# Substitutions in a minibinder against a Tardiphaga invasion associated locus B protein

The target is an invasion associated locus B family protein from Tardiphaga sp., possibly a single domain of it: MKRLMVAGLLACAASAAHAQLEPKMIGNWMVSSETAPSGSGRIFTAVTSGRTMALSVRCIAKRLNLTLFPVTSGTTPRAAGDQFRVRFRVDALPDLDTNARALDTQVIQIDPDKRIVKAIRDAREIVVRLTAPMGVTEMLAYDAAGAQKALVDVIRECPLD

The starting design is a helical minibinder of 88 residues: MKSEKEIILELFEKFKALAEEGASEEAEIVLLQIFDYVDNPEDKFSLLHIAALFRAIRYASSKKEADYYRKRFFEEFEKLYEKFKKSQ

This is the structural model for those sequences.
């Protein structure tokens, strides 16, 4: 329930009408902001696209949100509720592990971790290793150029310290 | 033989027709096919925005919220579709 509502709220970030900032590119990131669906507060979004899935970093109601979603028809379908092990390799830093779950057949919500978001902020290259329940591994690569500037608003609203 | 532009426009029309019927998984699959043909980064990010709005319809907690996101979805979809109709 909460995860589906959070996913809905993430999608809702695009709903605020004429007063919202148009999406813009900063390096390889799309950044935007919207009034939250509740009518108070703002949702800050930075998204970078890989070959098959986009990586989204958001601050929603002071909470970090981290998702993967497909950008090609060739992605492997998943079942809602499927749980994944996730490993972030950011530049030459030690790997950072977390968990994720599928919200539906397409979208994966990654448990946010301030250490991981901090690494993403400073990243030039991100590789995400996604391990499915049956052990099948998928590697997702991102050119994260511009991340530090792109995530300024997200981090201001969701401090990493 | 269909050009790539003709294929993309047919996918836009197919997606539009499915989306008018409802925010279905079938419609989303067609949207992903559009992603396959779009190379321009700004257009890909426009598609990401459209996909987010489409999912907002599916996950809305009330009919009022869903109707709002449906309106926003079609507004942004038509902007991108018009861009592709006019492009070379």

The site spans several target strands and their adjoining loops. The strands present a largely hydrophobic surface that includes Met25, Met30, Val47 and Phe69, while the loops carry polar residues such as Thr72, Ser73, Asp104 and Gln106. In the starting design, binder helix 2 meets the loops, helix 3 lies across the strands, and helix 4 touches the target's N-terminal segment.

All structures and binding outcomes here are computational predictions, not experimental measurements. Each round introduces substitutions into the parent, the best binder design up to that point.

## Round 1: Phe35Gln + Arg58Met

In the starting design, Phe35 on helix 2 rests against target Val71, and binder Arg58 on helix 3 only grazes target Asp104. The predicted grip of the Phe35Gln + Arg58Met variant on the target loosens, and the parent is retained.

The variant has no reliably modelled position, so its contacts are unknown. Replacing an aromatic ring with a polar amide plausibly removes hydrophobic cover from target Val71, although either substitution could be responsible.

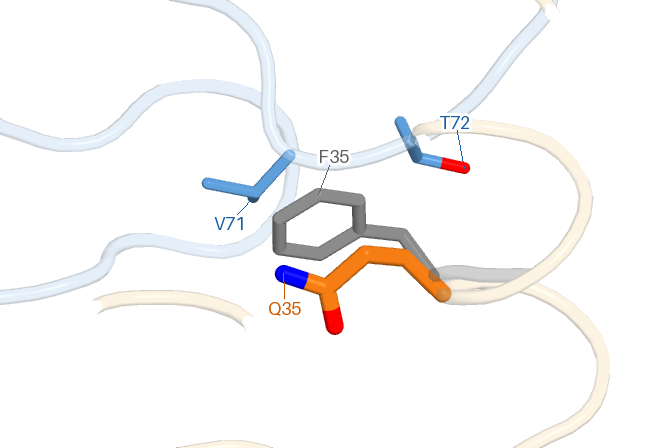
Phe35Gln is shown near target Val71 and Thr72, with the old side chain in gray, the new one in orange and target residues in blue. Here and below, any dashes link polar atoms that lie close in one sampled model; the description keeps to bonds found in a majority of the models.

## Round 2: Leu32Ser + Arg58Lys

Binder Leu32 on helix 2 lies against target Pro70 and Ser73, while binder Arg58 has only its marginal contact with target Asp104. The Leu32Ser + Arg58Lys variant is predicted to bind far more avidly than the parent, and it becomes the new parent.

Binder Lys58 forms a salt bridge with target Asp104, and the new serine lightly brushes target residues 70 to 73 and Gln106. The binder also shifts: its Glu25 gains a hydrogen bond to the backbone of target Thr105, and its Tyr68 reaches target Glu34 and Thr35. The smaller side chain and the new charge pair may together allow better seating, but their contributions cannot be separated.

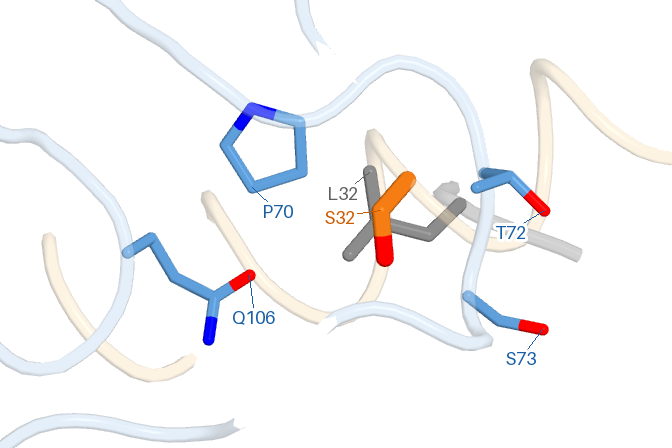
Leu32Ser is shown with target Pro70, Thr72, Ser73 and Gln106.

## Round 3: Leu48Met + Tyr68Leu

Binder Leu48 on helix 3 sits against target Met30, Val47 and Phe69. Tyr68 on helix 4 hydrogen bonds to target Gln20, Glu34 and the Thr35 backbone, and lies along target residues 35 to 37. If Leu48Met + Tyr68Leu is introduced, the computed verdict for binding is a large impairment, so the parent stays.

No dependable bound arrangement emerges. Leucine cannot supply the ring or side-chain hydrogen bonds of tyrosine, and a flexible methionine may fit the hydrophobic patch less well.

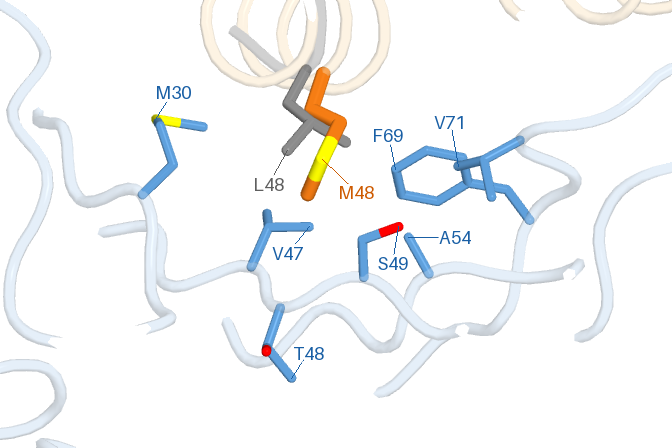
Leu48Met is shown among target residues including Met30, Val47 and Phe69.

## Round 4: Glu25Phe + Ala52Met

Binder Glu25 on helix 2 contacts target Thr105, hydrogen bonding to its backbone, and lies against the like-charged target Asp104. Ala52 on helix 3 scarcely reaches target Met30, Thr45 and Arg58. The modelled grip of the Glu25Phe + Ala52Met variant loosens greatly, and neither substitution is kept.

Binder Phe25 touches target Thr105 without the hydrogen bond, and binder Met52 reaches target Thr45, Val47, Arg58 and Phe69. Binder Tyr59 gains a hydrogen bond to target Asp104, but Leu53, Tyr68 and Tyr69 of the binder lose packing against target Glu34 or Thr35. One or both new side chains may be accommodated at the expense of the fit elsewhere.

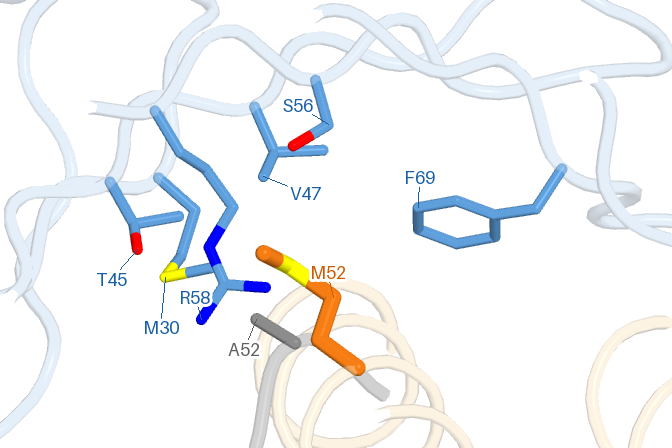
Ala52Met is shown with target residues including Thr45, Val47, Arg58 and Phe69.

## Round 5: Gln33Tyr + His49Ile

Binder Gln33 on helix 2 makes glancing contact with target Ser73, and His49 on helix 3 rests on target Pro23 and Met30. The Gln33Tyr + His49Ile variant is expected to bind far less avidly than the parent and is set aside.

It cannot be placed on the target with confidence. A bulky tyrosine might crowd the loop, or a branched, nonpolar isoleucine might suit the histidine's surroundings poorly.

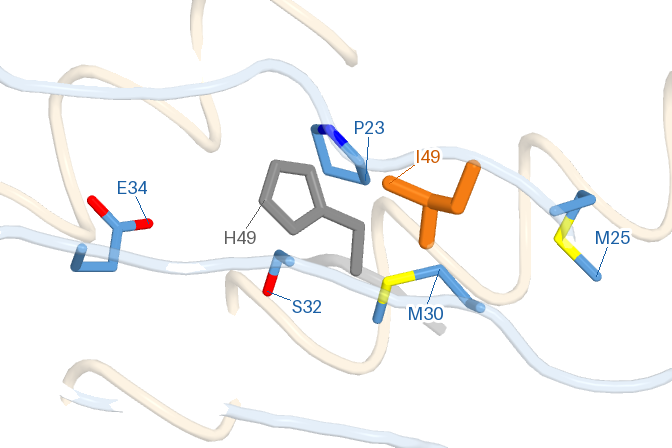
His49Ile is shown with target Pro23, Met25, Met30, Ser32 and Glu34.

## Round 6: Ala51Leu + Tyr68Gln

Binder Ala51 on helix 3 touches target Phe69, while binder Tyr68 engages target Gln20 and residues 34 to 37. With Ala51Leu + Tyr68Gln, the predicted verdict is a severe impairment of binding, and the parent is unchanged.

The variant's placement is uncertain. Because alanine already reaches target Phe69, there may be no room for leucine. Glutamine can form hydrogen bonds but lacks the flat ring that tyrosine lays against the target.

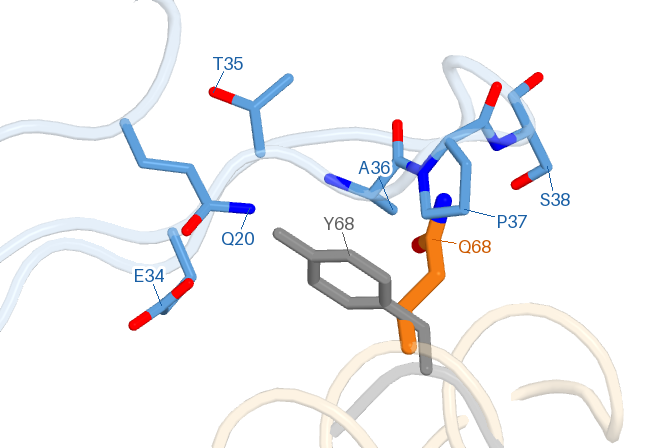
Tyr68Gln is shown with target Gln20 and residues 34 to 38, with the variant laid onto the parent's pose.

## Round 7: Asp36Asn + Phe45Gln

Binder Asp36 on helix 2 hydrogen bonds to target Thr72 and Ser73. Phe45 on helix 3 covers target Pro23, Lys24, Met25 and Met30. The computed grip of the Asp36Asn + Phe45Gln variant loosens sharply, so the parent stands.

No trustworthy complex is obtained. Glutamine gives up a broad nonpolar surface, and asparagine exchanges a charged hydrogen bond acceptor for a neutral amide. Either change could weaken an anchoring point.

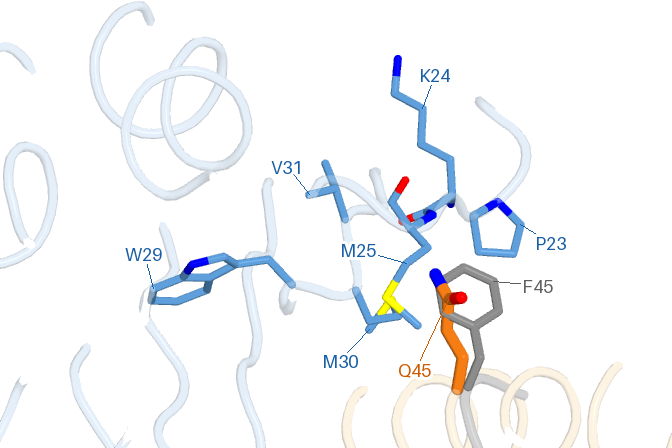
Phe45Gln is shown near target Pro23, Lys24, Met25 and Met30, with the variant superimposed on the parent's pose.

## Round 8: Tyr68His + Tyr69Trp

Binder Tyr68 hydrogen bonds to target Gln20, Glu34 and the Thr35 backbone, and its neighbor Tyr69 leans on target Glu34 and Ile43. The Tyr68His + Tyr69Trp variant is predicted to bind about as well as the parent, which is retained.

Binder His68 keeps the backbone hydrogen bond and the contact with target Pro37, while binder Trp69 touches target Glu34, Pro37 and Ile43. Elsewhere, binder His49 reaches target Ser32 and binder Tyr59 bonds to target Asp104, but binder Glu25 loses its bond to target Thr105. Other aromatic rings appear to be adequate here, with gains and losses roughly balancing.

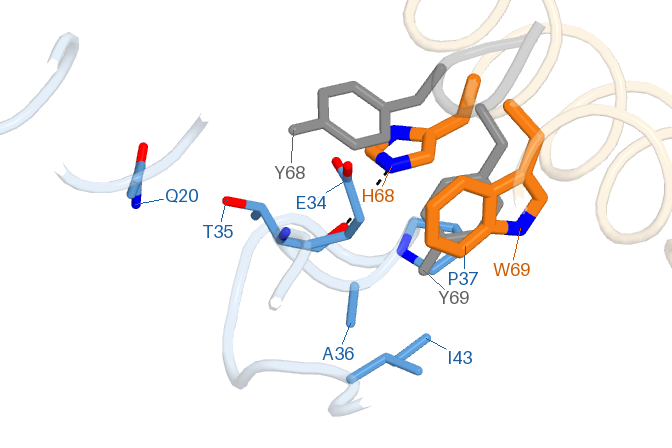
Tyr68His + Tyr69Trp is shown with target Gln20, residues 34 to 37 and Ile43.

## Round 9: Ala51Ser + Glu65Met

Binder Ala51 contacts target Phe69, and Glu65 on helix 4 hydrogen bonds to target Ser40. If Ala51Ser + Glu65Met is introduced, the expected result is impaired binding, and the pair is dropped.

Binder Ser51 still touches target Phe69, while binder Met65 rests against target Gly41 without the hydrogen bond. The cost may come from that lost bond, from placing a hydroxyl against a hydrophobic ring, or from both.

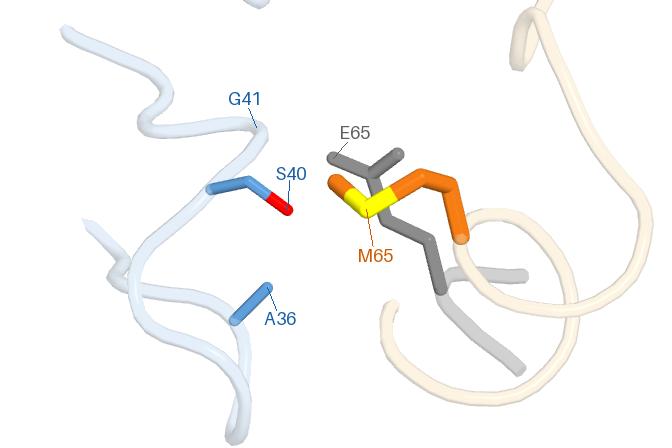
Glu65Met is shown with target Ala36, Ser40 and Gly41.

## Round 10: Ala52Leu + Arg55Val

Binder Ala52 has little contact with the target, whereas Arg55, one turn along helix 3, lies on target Phe69 and Val107. The predicted grip of the Ala52Leu + Arg55Val variant neither tightens nor loosens, and the parent stays.

Binder Leu52 reaches target Val47 and Phe69, while binder Val55 retains only target Val107. Packing gained at one position may offset packing lost at the other.

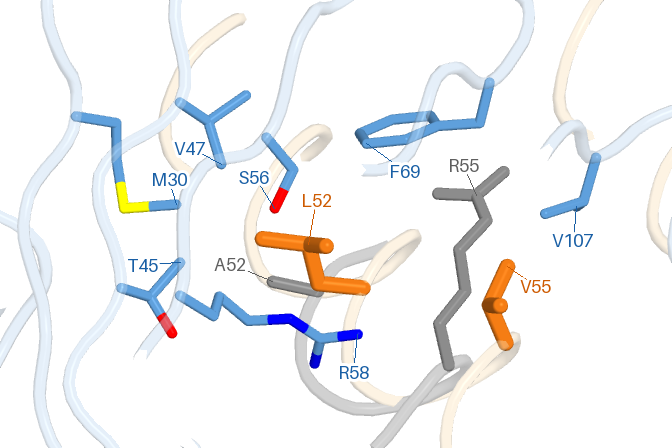
Ala52Leu + Arg55Val is shown with target residues including Val47, Phe69 and Val107.

## Round 11: Glu28Asp + Ser32Asn

On helix 2, binder Glu28 contacts target Gln106, and binder Ser32 only skims that residue and target residues 70 to 73. The Glu28Asp + Ser32Asn variant is expected to bind more avidly than the parent, and both substitutions are carried forward.

Binder Asn32 fits against target Pro70 and Thr72 and hydrogen bonds to target Gln106. Binder Asp28 still touches that glutamine, though it lies near the like-charged target Asp104, and binder Leu48 gains contact with target Ser49. Asparagine plausibly has the polarity that leucine lacks and the reach that serine lacks, although its effect is not isolated.

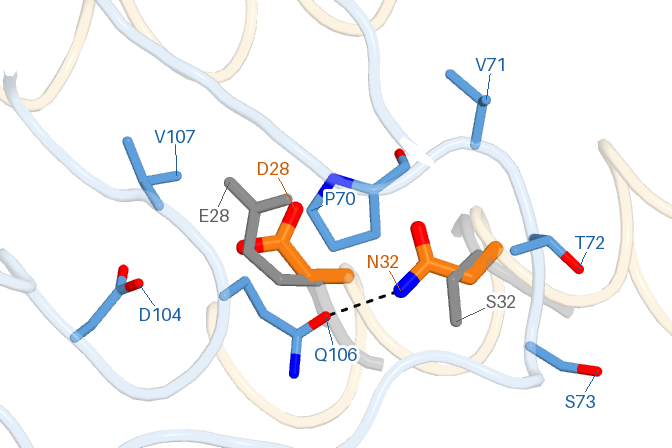
Glu28Asp + Ser32Asn is shown with target residues including Pro70, Thr72, Asp104 and Gln106.

## Round 12: Glu25Lys + Lys58Ile

Both binder positions adjoin target Asp104: Glu25 touches it despite their like charges, and Lys58 forms a salt bridge with it. For Glu25Lys + Lys58Ile, the computed verdict is a large impairment of binding, and the parent is kept.

The variant's contacts cannot be reliably assigned. Isoleucine cannot form the salt bridge, and a lysine at binder position 25 apparently fails to compensate or carries a cost of its own.

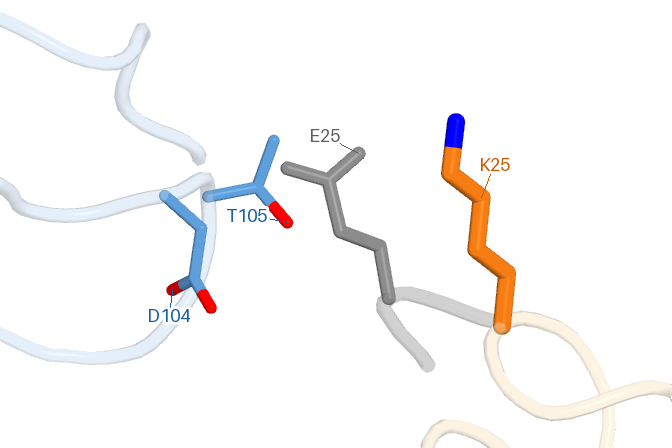
Glu25Lys is shown with target Asp104 and Thr105.

## Round 13: Lys44Phe + Arg55Ile

Binder Lys44 on helix 3 has no consistent contact with the target, and binder Arg55 lies on target Phe69 and Val107. The modelled grip of the Lys44Phe + Arg55Ile variant tightens greatly, making it the new parent.

Binder Phe44 settles against target Ser49 and Val71. Binder Ile55 keeps both of the arginine's contacts and adds target Arg58. Nearby contacts rearrange: binder Asn32 leaves target Pro70 and gains a backbone-to-backbone hydrogen bond with target Ser73, and binder Tyr59 bonds to target Gln109.

The phenylalanine probably extends the hydrophobic interface. Isoleucine removes a positive charge near target Arg58 while preserving the contact with target Phe69 that valine loses in round 10. Either or both may account for the gain.

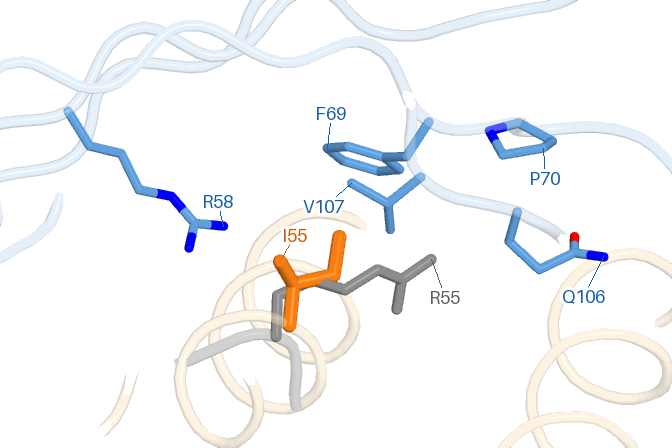
Arg55Ile is shown with target Arg58, Phe69, Pro70, Gln106 and Val107.

## Round 14: Ala52Val + Ala56Asp

Binder Ala52 now makes a backbone hydrogen bond to target Arg58, and Ala56 on helix 3 just reaches target Ile43 and Arg58. The Ala52Val + Ala56Asp variant is predicted to bind more avidly than the parent and replaces it.

Binder Val52 contacts target Thr45 and Phe69, and binder Asp56 forms a salt bridge with target Arg58. Binder Tyr59 trades target Ile60 and Gln109 for hydrogen bonds to target Asp104 and the Leu103 backbone, while binder Lys64 reaches target Pro37. Charge pairing likely helps, and compact valine may fill space with less disturbance than the methionine of round 4.

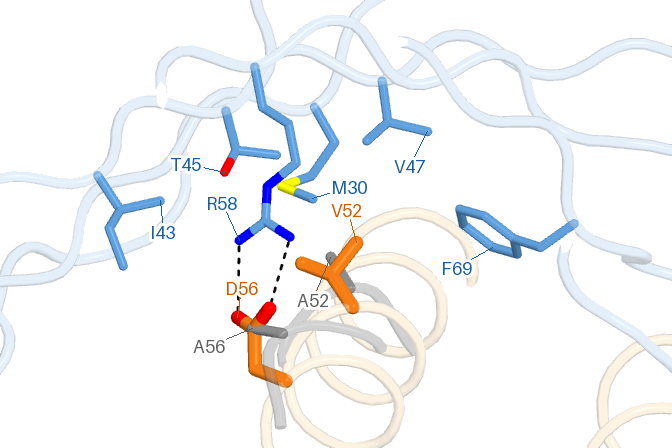
Ala52Val + Ala56Asp is shown with target residues including Ile43, Thr45, Arg58 and Phe69.

## Round 15: Glu42Tyr + His49Asn

On helix 3, binder Glu42 touches target Met25, and binder His49 rests on target Pro23 and Met30. If Glu42Tyr + His49Asn is introduced, the predicted verdict for binding is essentially no change, so the parent remains.

Both new residues preserve these contacts, and binder Asn49 adds a hydrogen bond to target Ser32. That bond may bring little net benefit because it replaces bonds to water.

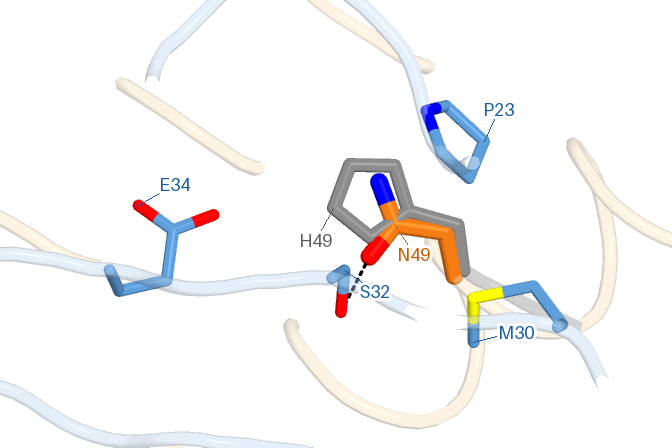
His49Asn is shown with target Pro23, Met30, Ser32 and Glu34.

## Final design

The best design overall is the round 14 variant: MKSEKEIILELFEKFKALAEEGASEEADIVLNQIFDYVDNPEDFFSLLHIAVLFIDIKYASSKKEADYYRKRFFEEFEKLYEKFKKSQ

It differs from the start by Glu28Asp + Leu32Asn + Lys44Phe + Ala52Val + Arg55Ile + Ala56Asp + Arg58Lys. Its interface is modelled with confidence, and it is predicted to bind far better than the starting design.

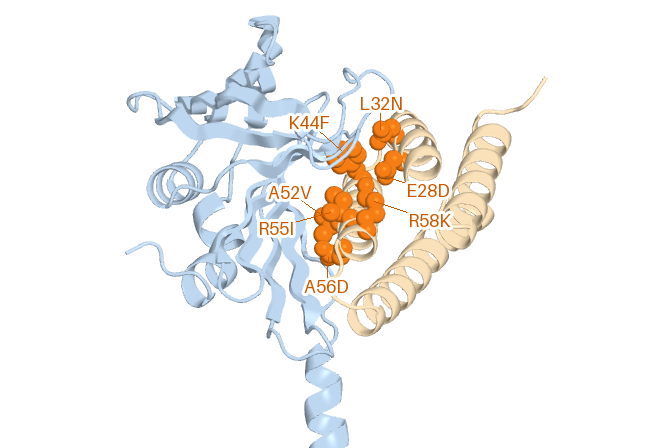
The whole final complex is shown with the target in pale blue, the binder in pale orange and the side chains that differ from the start as orange spheres.

## What this target wants from a binder

Because substitutions come in pairs, preferences at single positions are inferences. The predictions favor a hydrophobic face on helix 3 over the target strands: aromatic rings at binder positions 44 and 45, leucine at 48, a small alanine at 51, and branched aliphatic side chains at 52 and 55. Much of this face converges on target Phe69, and binder Phe35 extends it to target Val71.

Around this core, they favor matched charges and hydrogen bonds. Binder Asp56 pairs with target Arg58, and binder Lys58 with target Asp104. Asn32 and Asp36 on helix 2 engage the target loops at Thr72, Ser73 and Gln106. On helix 4, aromatic residues at 68 and 69 suit the surface around target Glu34, Pro37 and Ile43, with some freedom in ring type.

The predictions disfavor variants that put glutamine in place of binder Phe35 or Phe45, remove the ring at 68, make 51 larger or polar, or place a nonpolar residue at 49, 58 or 65. They also caution against added bulk that gains local contacts while disrupting those elsewhere in the interface.